A surface that mixes exposed hydrophobic side chains with acidic ones sets a binder an awkward problem: it must cover the greasy parts without stranding the charges away from water. The site considered here, on a DUF3846 domain-containing protein from Priestia aryabhattai, offered that mixture across a helix and the neighbouring strands and loops. The binder was a nanobody. All structures and changes in binding described here were computed, not measured.

The target sequence was: MLKVIIVEPNEMPYVREIGDGLYCMRKIVGGYIECVNLGIGLTLVCNEEGKLNGLPPNRIVGGDVIAGTFFLTKREANTGDFVDLSELEIEMLMNDFCEFVIGR

The starting nanobody was: QVQLQESGGGSVQAGGSLTLSCAASGYTPNLAIMGWFRQAPGKENEGVAAIRVADGSTTYADSVKGRFTISRDNAKDTVYLRMNSLKPEDTAIYYCASLNLNPDTGTISFYWGQGTQVTVSS

Backbone model:
Amino acid sequence: MLKVIIVEPNEMPYVREIGDGLYCMRKIVGGYIECVNLGIGLTLVCNEEGKLNGLPPNRIVGGDVIAGTFFLTKREANTGDFVDLSELEIEMLMNDFCEFVIGR
Amino acid sequence: QVQLQESGGGSVQAGGSLTLSCAASGYTPNLAIMGWFRQAPGKENEGVAAIRVADGSTTYADSVKGRFTISRDNAKDTVYLRMNSLKPEDTAIYYCASLNLNPDTGTISFYWGQGTQVTVSS
């Protein structure tokens, strides 16, 4: 199980434990995954073709619109394995993803 | 683009102190959170401390509570990590990071520095 932050379009983010296999991740984002490195292991996982497939716009991250549901996670630097977010990382990330401005 | 520059790293003996600083420059409106992460050899990176710009509230990893203090200059765009009672397990590369939120567009941006080495000898 993997502790992540789920961000759905027009919704407040929430913490969830998910299965840590690709199949579970694909179910969450609705297709093949794309990993966007946010720095220092923090990772955004979204639908690789979300905009092409017409998924609703969700948030703007790094000047790019992320389409559809995505989740925030952490990857271990040496192995690339997905690992749990710490309480500090959750607090840091949750507060700023609570503000939603797309879809007004 | 925001640039983050860490400074203050170095070598100290166990029990010693260091203060790291991180200056943000370039286009820096809408800084929301600034914080510190570290990566020790052979370990995953971990969040160390963070400060929210809006209200100055702080959060610390359990491993550093009571020993480390994050603070922000009242002029903003610079944060400090005062590290006291340093232990060999605090040896790591320390990275400054910031999260910016533009309230007009909803754009969320992450920035991080190149890192500064802290080495604590027993």

Residues are numbered sequentially along each chain, not by an antibody scheme. At the start, the nanobody's framework residues Phe37, Asn45 and Trp112 lay around the target's Leu38 to Ile40 stretch. Ile33 in CDR1, Thr59 in CDR2 and Leu99 in CDR3 met the target helix, while Ile108 in CDR3 paired its backbone with the target's Ile60 and Gly62. Each candidate made one swap in the running best, initially this starting design.

The G106R variant was predicted to be a stronger binder than the running best. Gly106 in CDR3 had only grazed the target's Ile60, whereas arginine lay against the target's Phe100 and hydrogen-bonded to its backbone. Its long stem and hydrogen-donating tip probably suited a loop offering both a ring and a carbonyl. The binder's Trp112 also gained a hydrogen bond to the target's Leu38 backbone and contact with Leu42. The swap was kept.

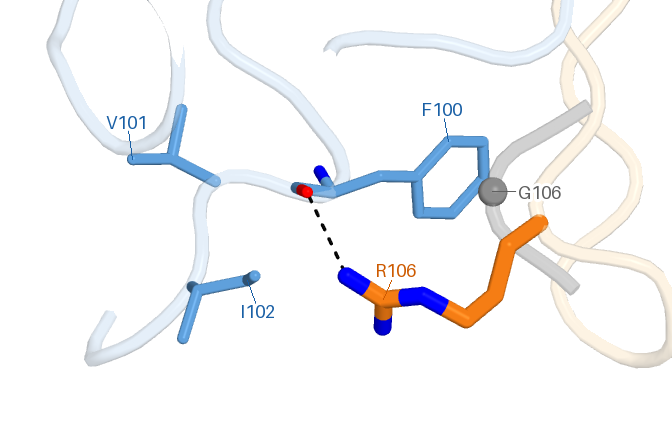
G106R is shown with the old side chain in gray, the new one in orange, and target residues Phe100, Val101 and Ile102 in blue. In every panel, a dashed line is a polar contact in that particular model; the description keeps to bonds found in a majority of the models.

What I108V did to predicted binding was reduce it sharply. Valine retained this CDR3 position's backbone pairing and still touched the target's Phe97 and Phe100, but the binder's Arg106 lost its hydrogen bond to Phe100. Being a carbon shorter, valine may have fitted the rings less snugly, though the contacts hardly explained so large a drop. Ile108 stayed.

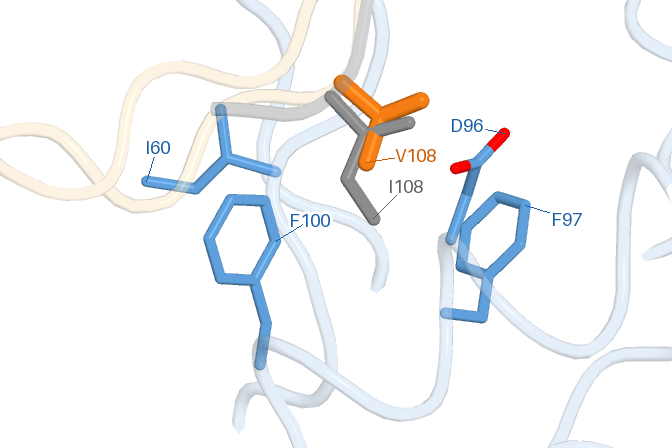
I108V is shown with target residues Ile60, Asp96, Phe97 and Phe100.

With I33Y made, recognition of the target was predicted to continue essentially unaltered. Tyrosine kept this CDR1 position's contact with the target's Met92 and added Asn95, while the binder's Arg106 gained a hydrogen bond to the target's Val101 backbone. Extra contacts brought no evident benefit, and the swap was set aside.

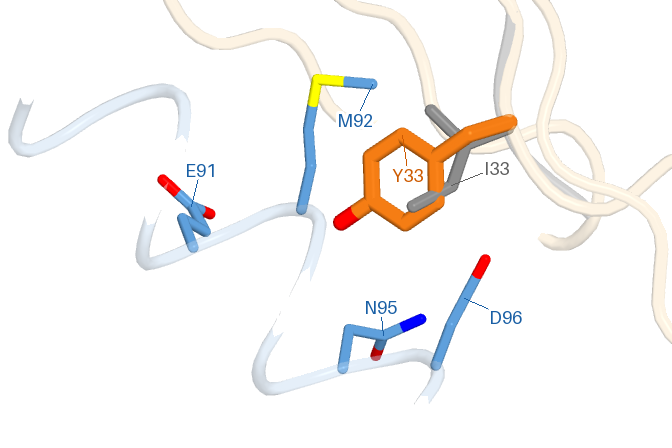
I33Y is shown with target residues Glu91, Met92, Asn95 and Asp96.

Per the model, binding after L101Y moved downward. Leu101 in CDR3 had rested against the target's Asp96, Glu99 and Phe100; tyrosine kept Phe100 but left the acidic residues for Arg59. The binder's Arg106 gave up Phe100 and bonded to the target's Asn10 and Ile60 instead, suggesting that the bulky ring had rearranged the loop's fit. Leucine was retained.

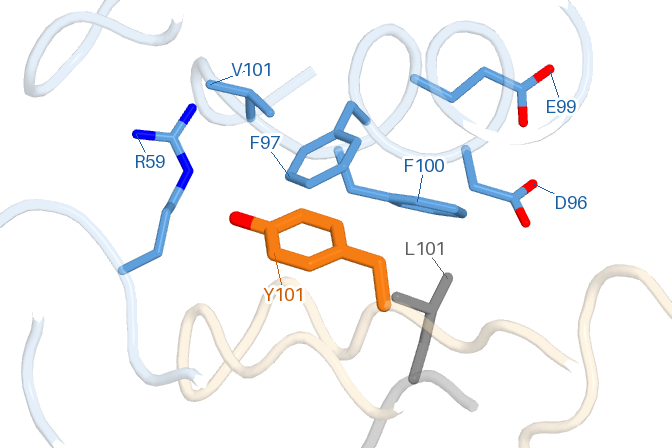
L101Y is shown with target residues Arg59, Asp96, Phe97, Glu99, Phe100 and Val101.

Next R52E was examined, and computed binding was greatly diminished by it. Arg52 in CDR2 had only brushed the target's Asn95, yet with glutamate the nanobody could not be placed reliably, so there were no new contacts to read. Repulsion from the target's Glu91 and Asp96 was a plausible cause. The candidate was dropped.

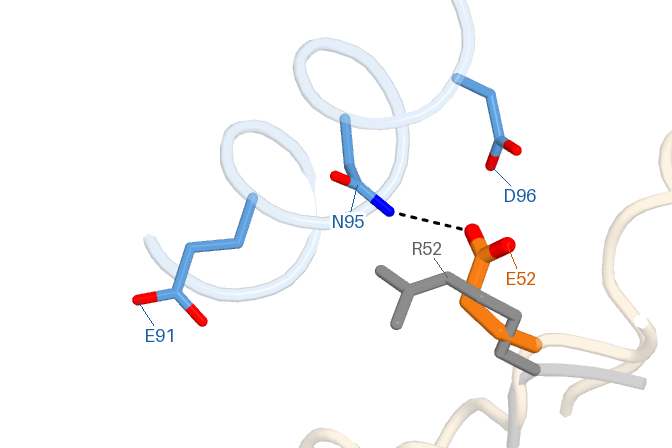
R52E is shown with target residues Glu91, Asn95 and Asp96.

The F110L variant was expected to bind more tightly than the running best. Phe110 in CDR3 had pressed against the target's Leu38, Leu93 and Phe97, whereas leucine merely skimmed Leu38, Leu42 and Leu93. The gains lay elsewhere: the binder's Ile33 and Leu99 reached the target's Asn95 and Leu93, respectively, and its Arg106 bonded to the target's Val101 backbone. Perhaps the smaller side chain let other residues settle closer. The running best became G106R+F110L.

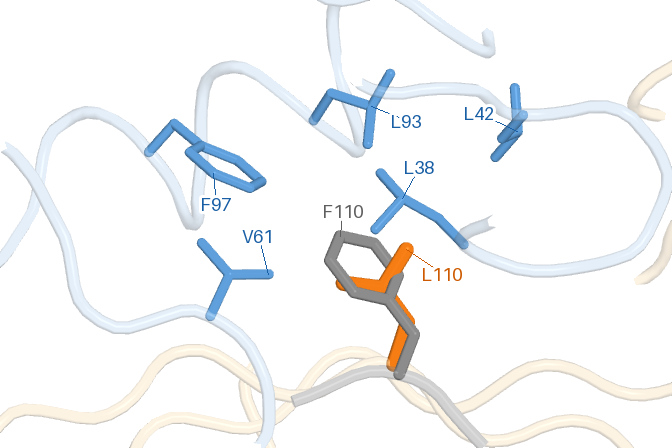
F110L is shown with target residues Leu38, Leu42, Val61, Leu93 and Phe97.

The T107N variant was modelled as a weaker binder than the running best. Thr107 in CDR3 had sat against the target's Ile60 and Gly62; asparagine kept Ile60 and hydrogen-bonded to the backbone of Gly62 and Gly63. An amide must shed water to make such bonds, and they may not have repaid that cost. Threonine stayed.

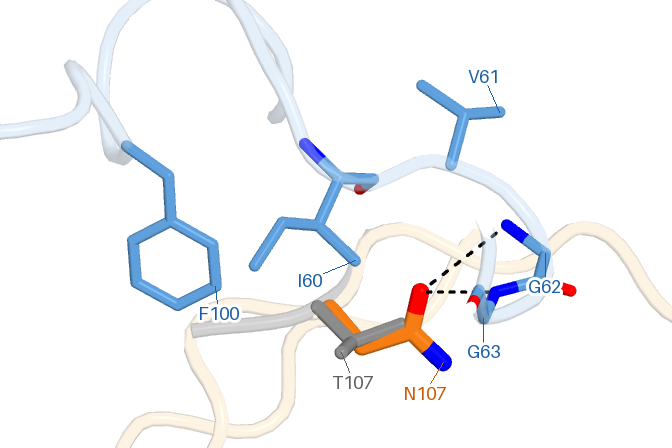
T107N is shown with target residues Ile60, Val61, Gly62, Gly63 and Phe100.

The predicted effect of R106V was to reduce binding severely. The binder's Arg106 had covered the target's Phe100 and bonded to the Val101 backbone, but with valine no dependable arrangement of the complex emerged. Valine has neither arginine's reach and hydrogen donors nor the original glycine's backbone freedom, which might explain the loss. The swap was discarded.

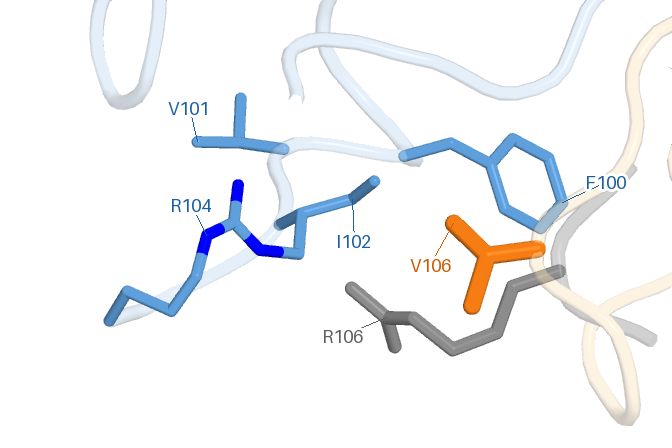
R106V is shown with target residues Phe100, Val101, Ile102 and Arg104.

Once P103Y was made, recognition of the target was predicted to improve. Pro103 in CDR3 had scarcely reached the target's Phe100, whereas tyrosine settled against it. Contact between aromatic side chains, or release from proline's rigidity, apparently outweighed the binder's Thr59 losing its hydrogen bond and packing with the target's Glu91. The swap joined G106R+F110L in the running best.

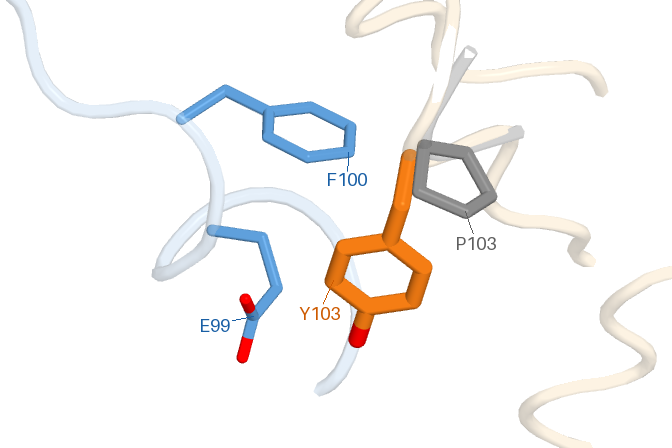
P103Y is shown with target residues Glu99 and Phe100.

In the model, binding after the reversal L110F moved neither up nor down appreciably. Either side chain contacted the target's Leu38, and with phenylalanine the binder's Glu44 met the target's Lys74 while Thr59 in CDR2 recovered its bond to the target's Glu91. Leucine's earlier advantage thus seemed to depend on the surrounding sequence. Leu110 remained.

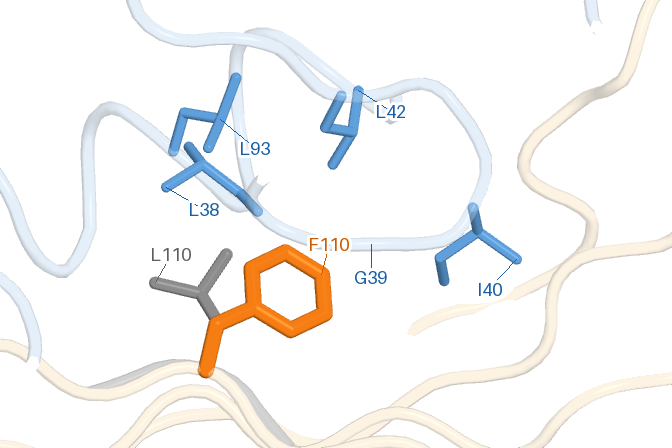
L110F is shown with target residues Leu38, Gly39, Ile40, Leu42 and Leu93.

T107N was examined again, now with the binder's Tyr103 present, and predicted binding was greatly diminished. Asparagine again traded packing against the target's Gly62 for hydrogen bonds to the Gly62 and Gly63 backbone. This time contacts along the target helix shifted too: its Asn95 and Met92 parted from the binder's Ile33 and Ala50, and its Glu91 lost a salt bridge with the binder's Arg52, though other contacts formed nearby. Satisfying the amide may have disturbed the wider fit. The swap was not kept.

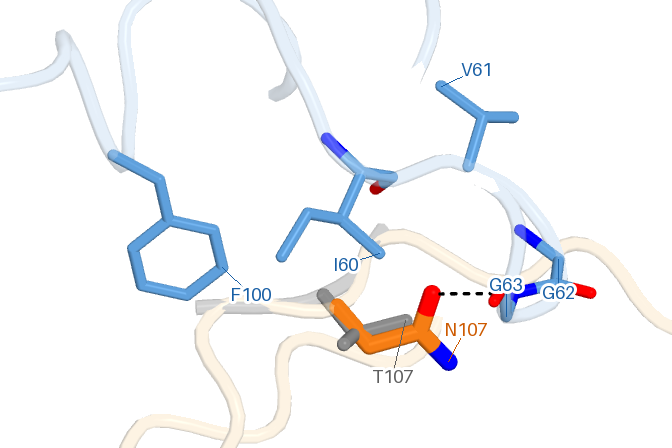
T107N is shown beside target residues Ile60, Val61, Gly62, Gly63 and Phe100.

The L101R variant was expected to bind far more weakly than the running best. Like leucine, arginine touched the target's Asp96, Glu99 and Phe100, and it added salt bridges to the acidic residues. However, the binder's Ile33 and Leu99 lost the target's Asn95 and Met92, and the binder's Asn100 lost its backbone hydrogen bond to Asp96. Surface salt bridges compete with water and probably could not compensate for the looser fit. Leucine stayed.

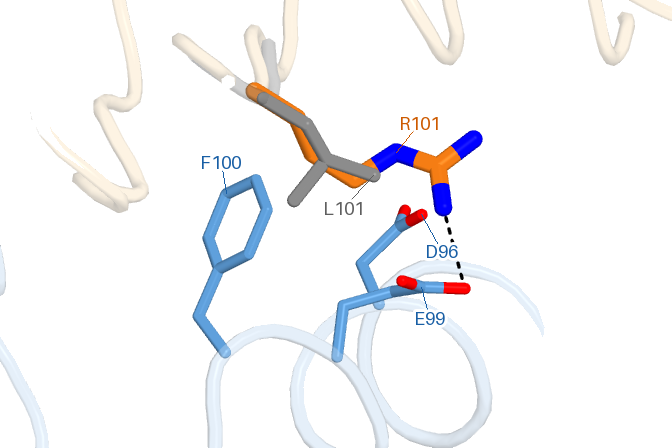
L101R is shown with target residues Asp96, Glu99 and Phe100.

The L101N variant was predicted to be a much weaker binder than the running best. Asparagine, near leucine in size but polar, kept the target's Phe100 and lost Asp96 and Glu99. The binder's Arg52 moved its salt bridge from the target's Glu91 to Asp96, and the binder's Ile33 and Leu99 again lost helix contacts. Size alone seemed insufficient here, and the candidate was dropped.

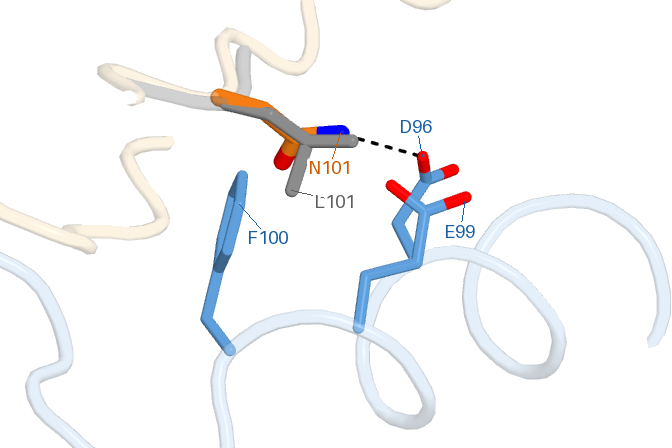
L101N is shown with target residues Asp96, Glu99 and Phe100.

What T59S did to computed binding was essentially nothing. Threonine in CDR2 had leaned on the target's Leu88, while serine, lacking the methyl group, hydrogen-bonded to the target's Glu91 instead. One modest interaction seemed to replace another, and Thr59 was retained.

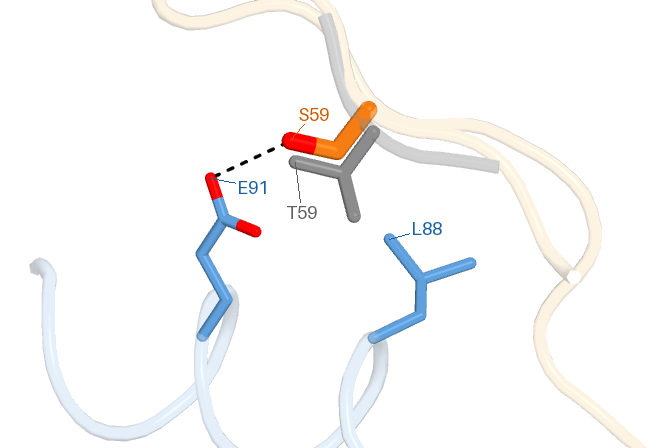
T59S is shown with target residues Leu88 and Glu91.

With L101M made, recognition was predicted to deteriorate markedly. Methionine kept the target's Glu99 and Phe100 but lost Asp96, and the binder's Thr107 slipped off the target's Gly62. Since aromatic, charged, polar and now flexible hydrophobic replacements had all fared worse, leucine's compact, branched hydrophobic shape was probably what suited this spot. It stayed.

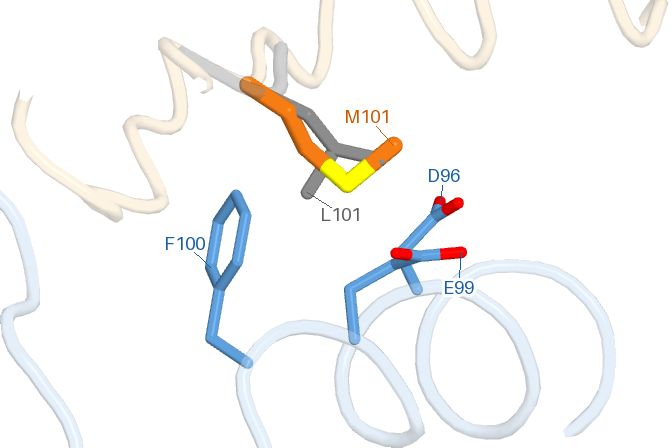
L101M is shown with target residues Asp96, Glu99 and Phe100.

Per the model, binding after A32H held about level. Ala32 in CDR1 had been at the edge of contact with the target's Asn95 and Asp96; histidine lay against the former and hydrogen-bonded to the latter. The binder's Thr59 and Tyr103 also gained contacts, but its Arg52 lost the salt bridge to the target's Glu91, possibly cancelling those gains. The swap was not carried forward.

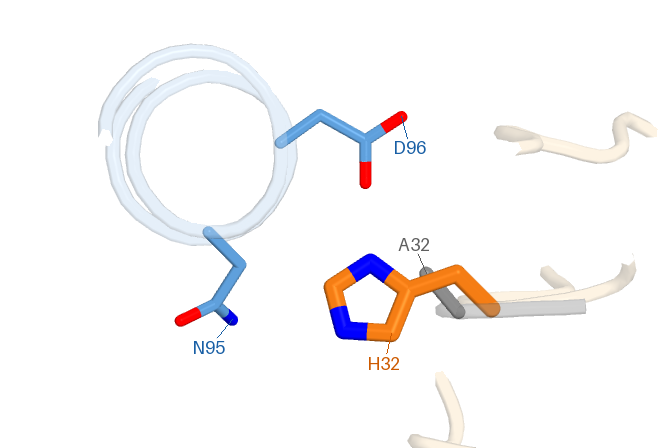
A32H is shown with target residues Asn95 and Asp96.

When R52T was examined, predicted binding was greatly diminished. The binder's Arg52 had formed a salt bridge with the target's Glu91 and a hydrogen bond with Asn95, and threonine yielded no trustworthy placement of the nanobody. With a neutral replacement faring badly as well as an acidic one, the likely common cause was losing arginine's reach and positive charge. Arg52 was retained.

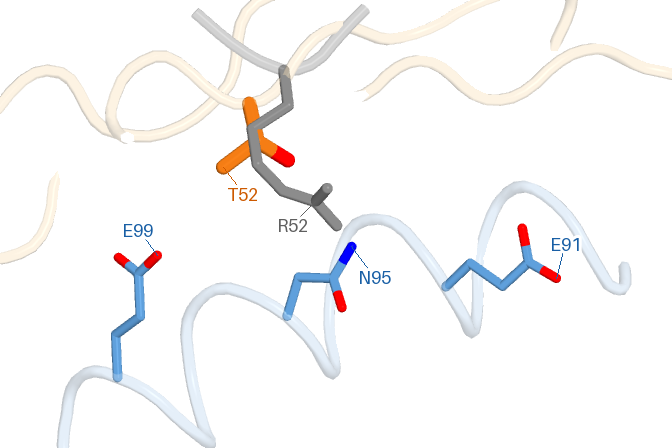
R52T is shown with target residues Glu91, Asn95 and Glu99.

The overall best was P103Y+G106R+F110L, with all its swaps in CDR3. It was predicted to bind far better than the starting design, and its interface was modelled with confidence.

Its sequence was: QVQLQESGGGSVQAGGSLTLSCAASGYTPNLAIMGWFRQAPGKENEGVAAIRVADGSTTYADSVKGRFTISRDNAKDTVYLRMNSLKPEDTAIYYCASLNLNYDTRTISLYWGQGTQVTVSS

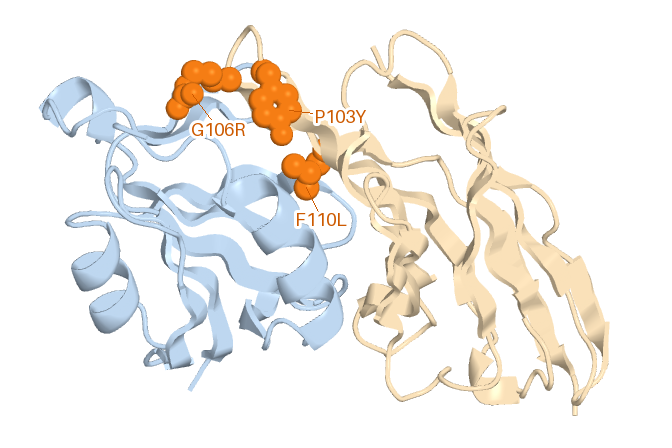
The whole final complex is shown with the target in pale blue, the binder in pale orange, and the side chains changed by P103Y+G106R+F110L as orange spheres.

The predictions favored a binder that gathered CDR3 around the target's Phe100, using an aromatic ring at position 103, a long hydrogen-donating arginine at 106, and the branched hydrophobic shapes of Leu101 and Ile108. They preferred Thr107 to asparagine beside the backbone pairing with the target's Ile60 and Gly62, and a long, positive side chain at binder position 52 facing the acidic helix. The framework's Phe37, Tyr95 and Trp112 covered the hydrophobic patch around the target's Ile40, and the binder's Leu99 lay on the helix, although no swap tested these. Binder positions 32, 33 and 59 tolerated the alternatives tried, and 110 accepted leucine or phenylalanine once Tyr103 was present.

The swaps to avoid, by these predictions, were shortening the binder's Ile108, replacing its Leu101, putting asparagine at 107 or valine at 106, and giving up Arg52. Added hydrogen bonds and salt bridges were poor guides on their own: the favored designs built up contact with the target's Phe100 while preserving the fit along its helix.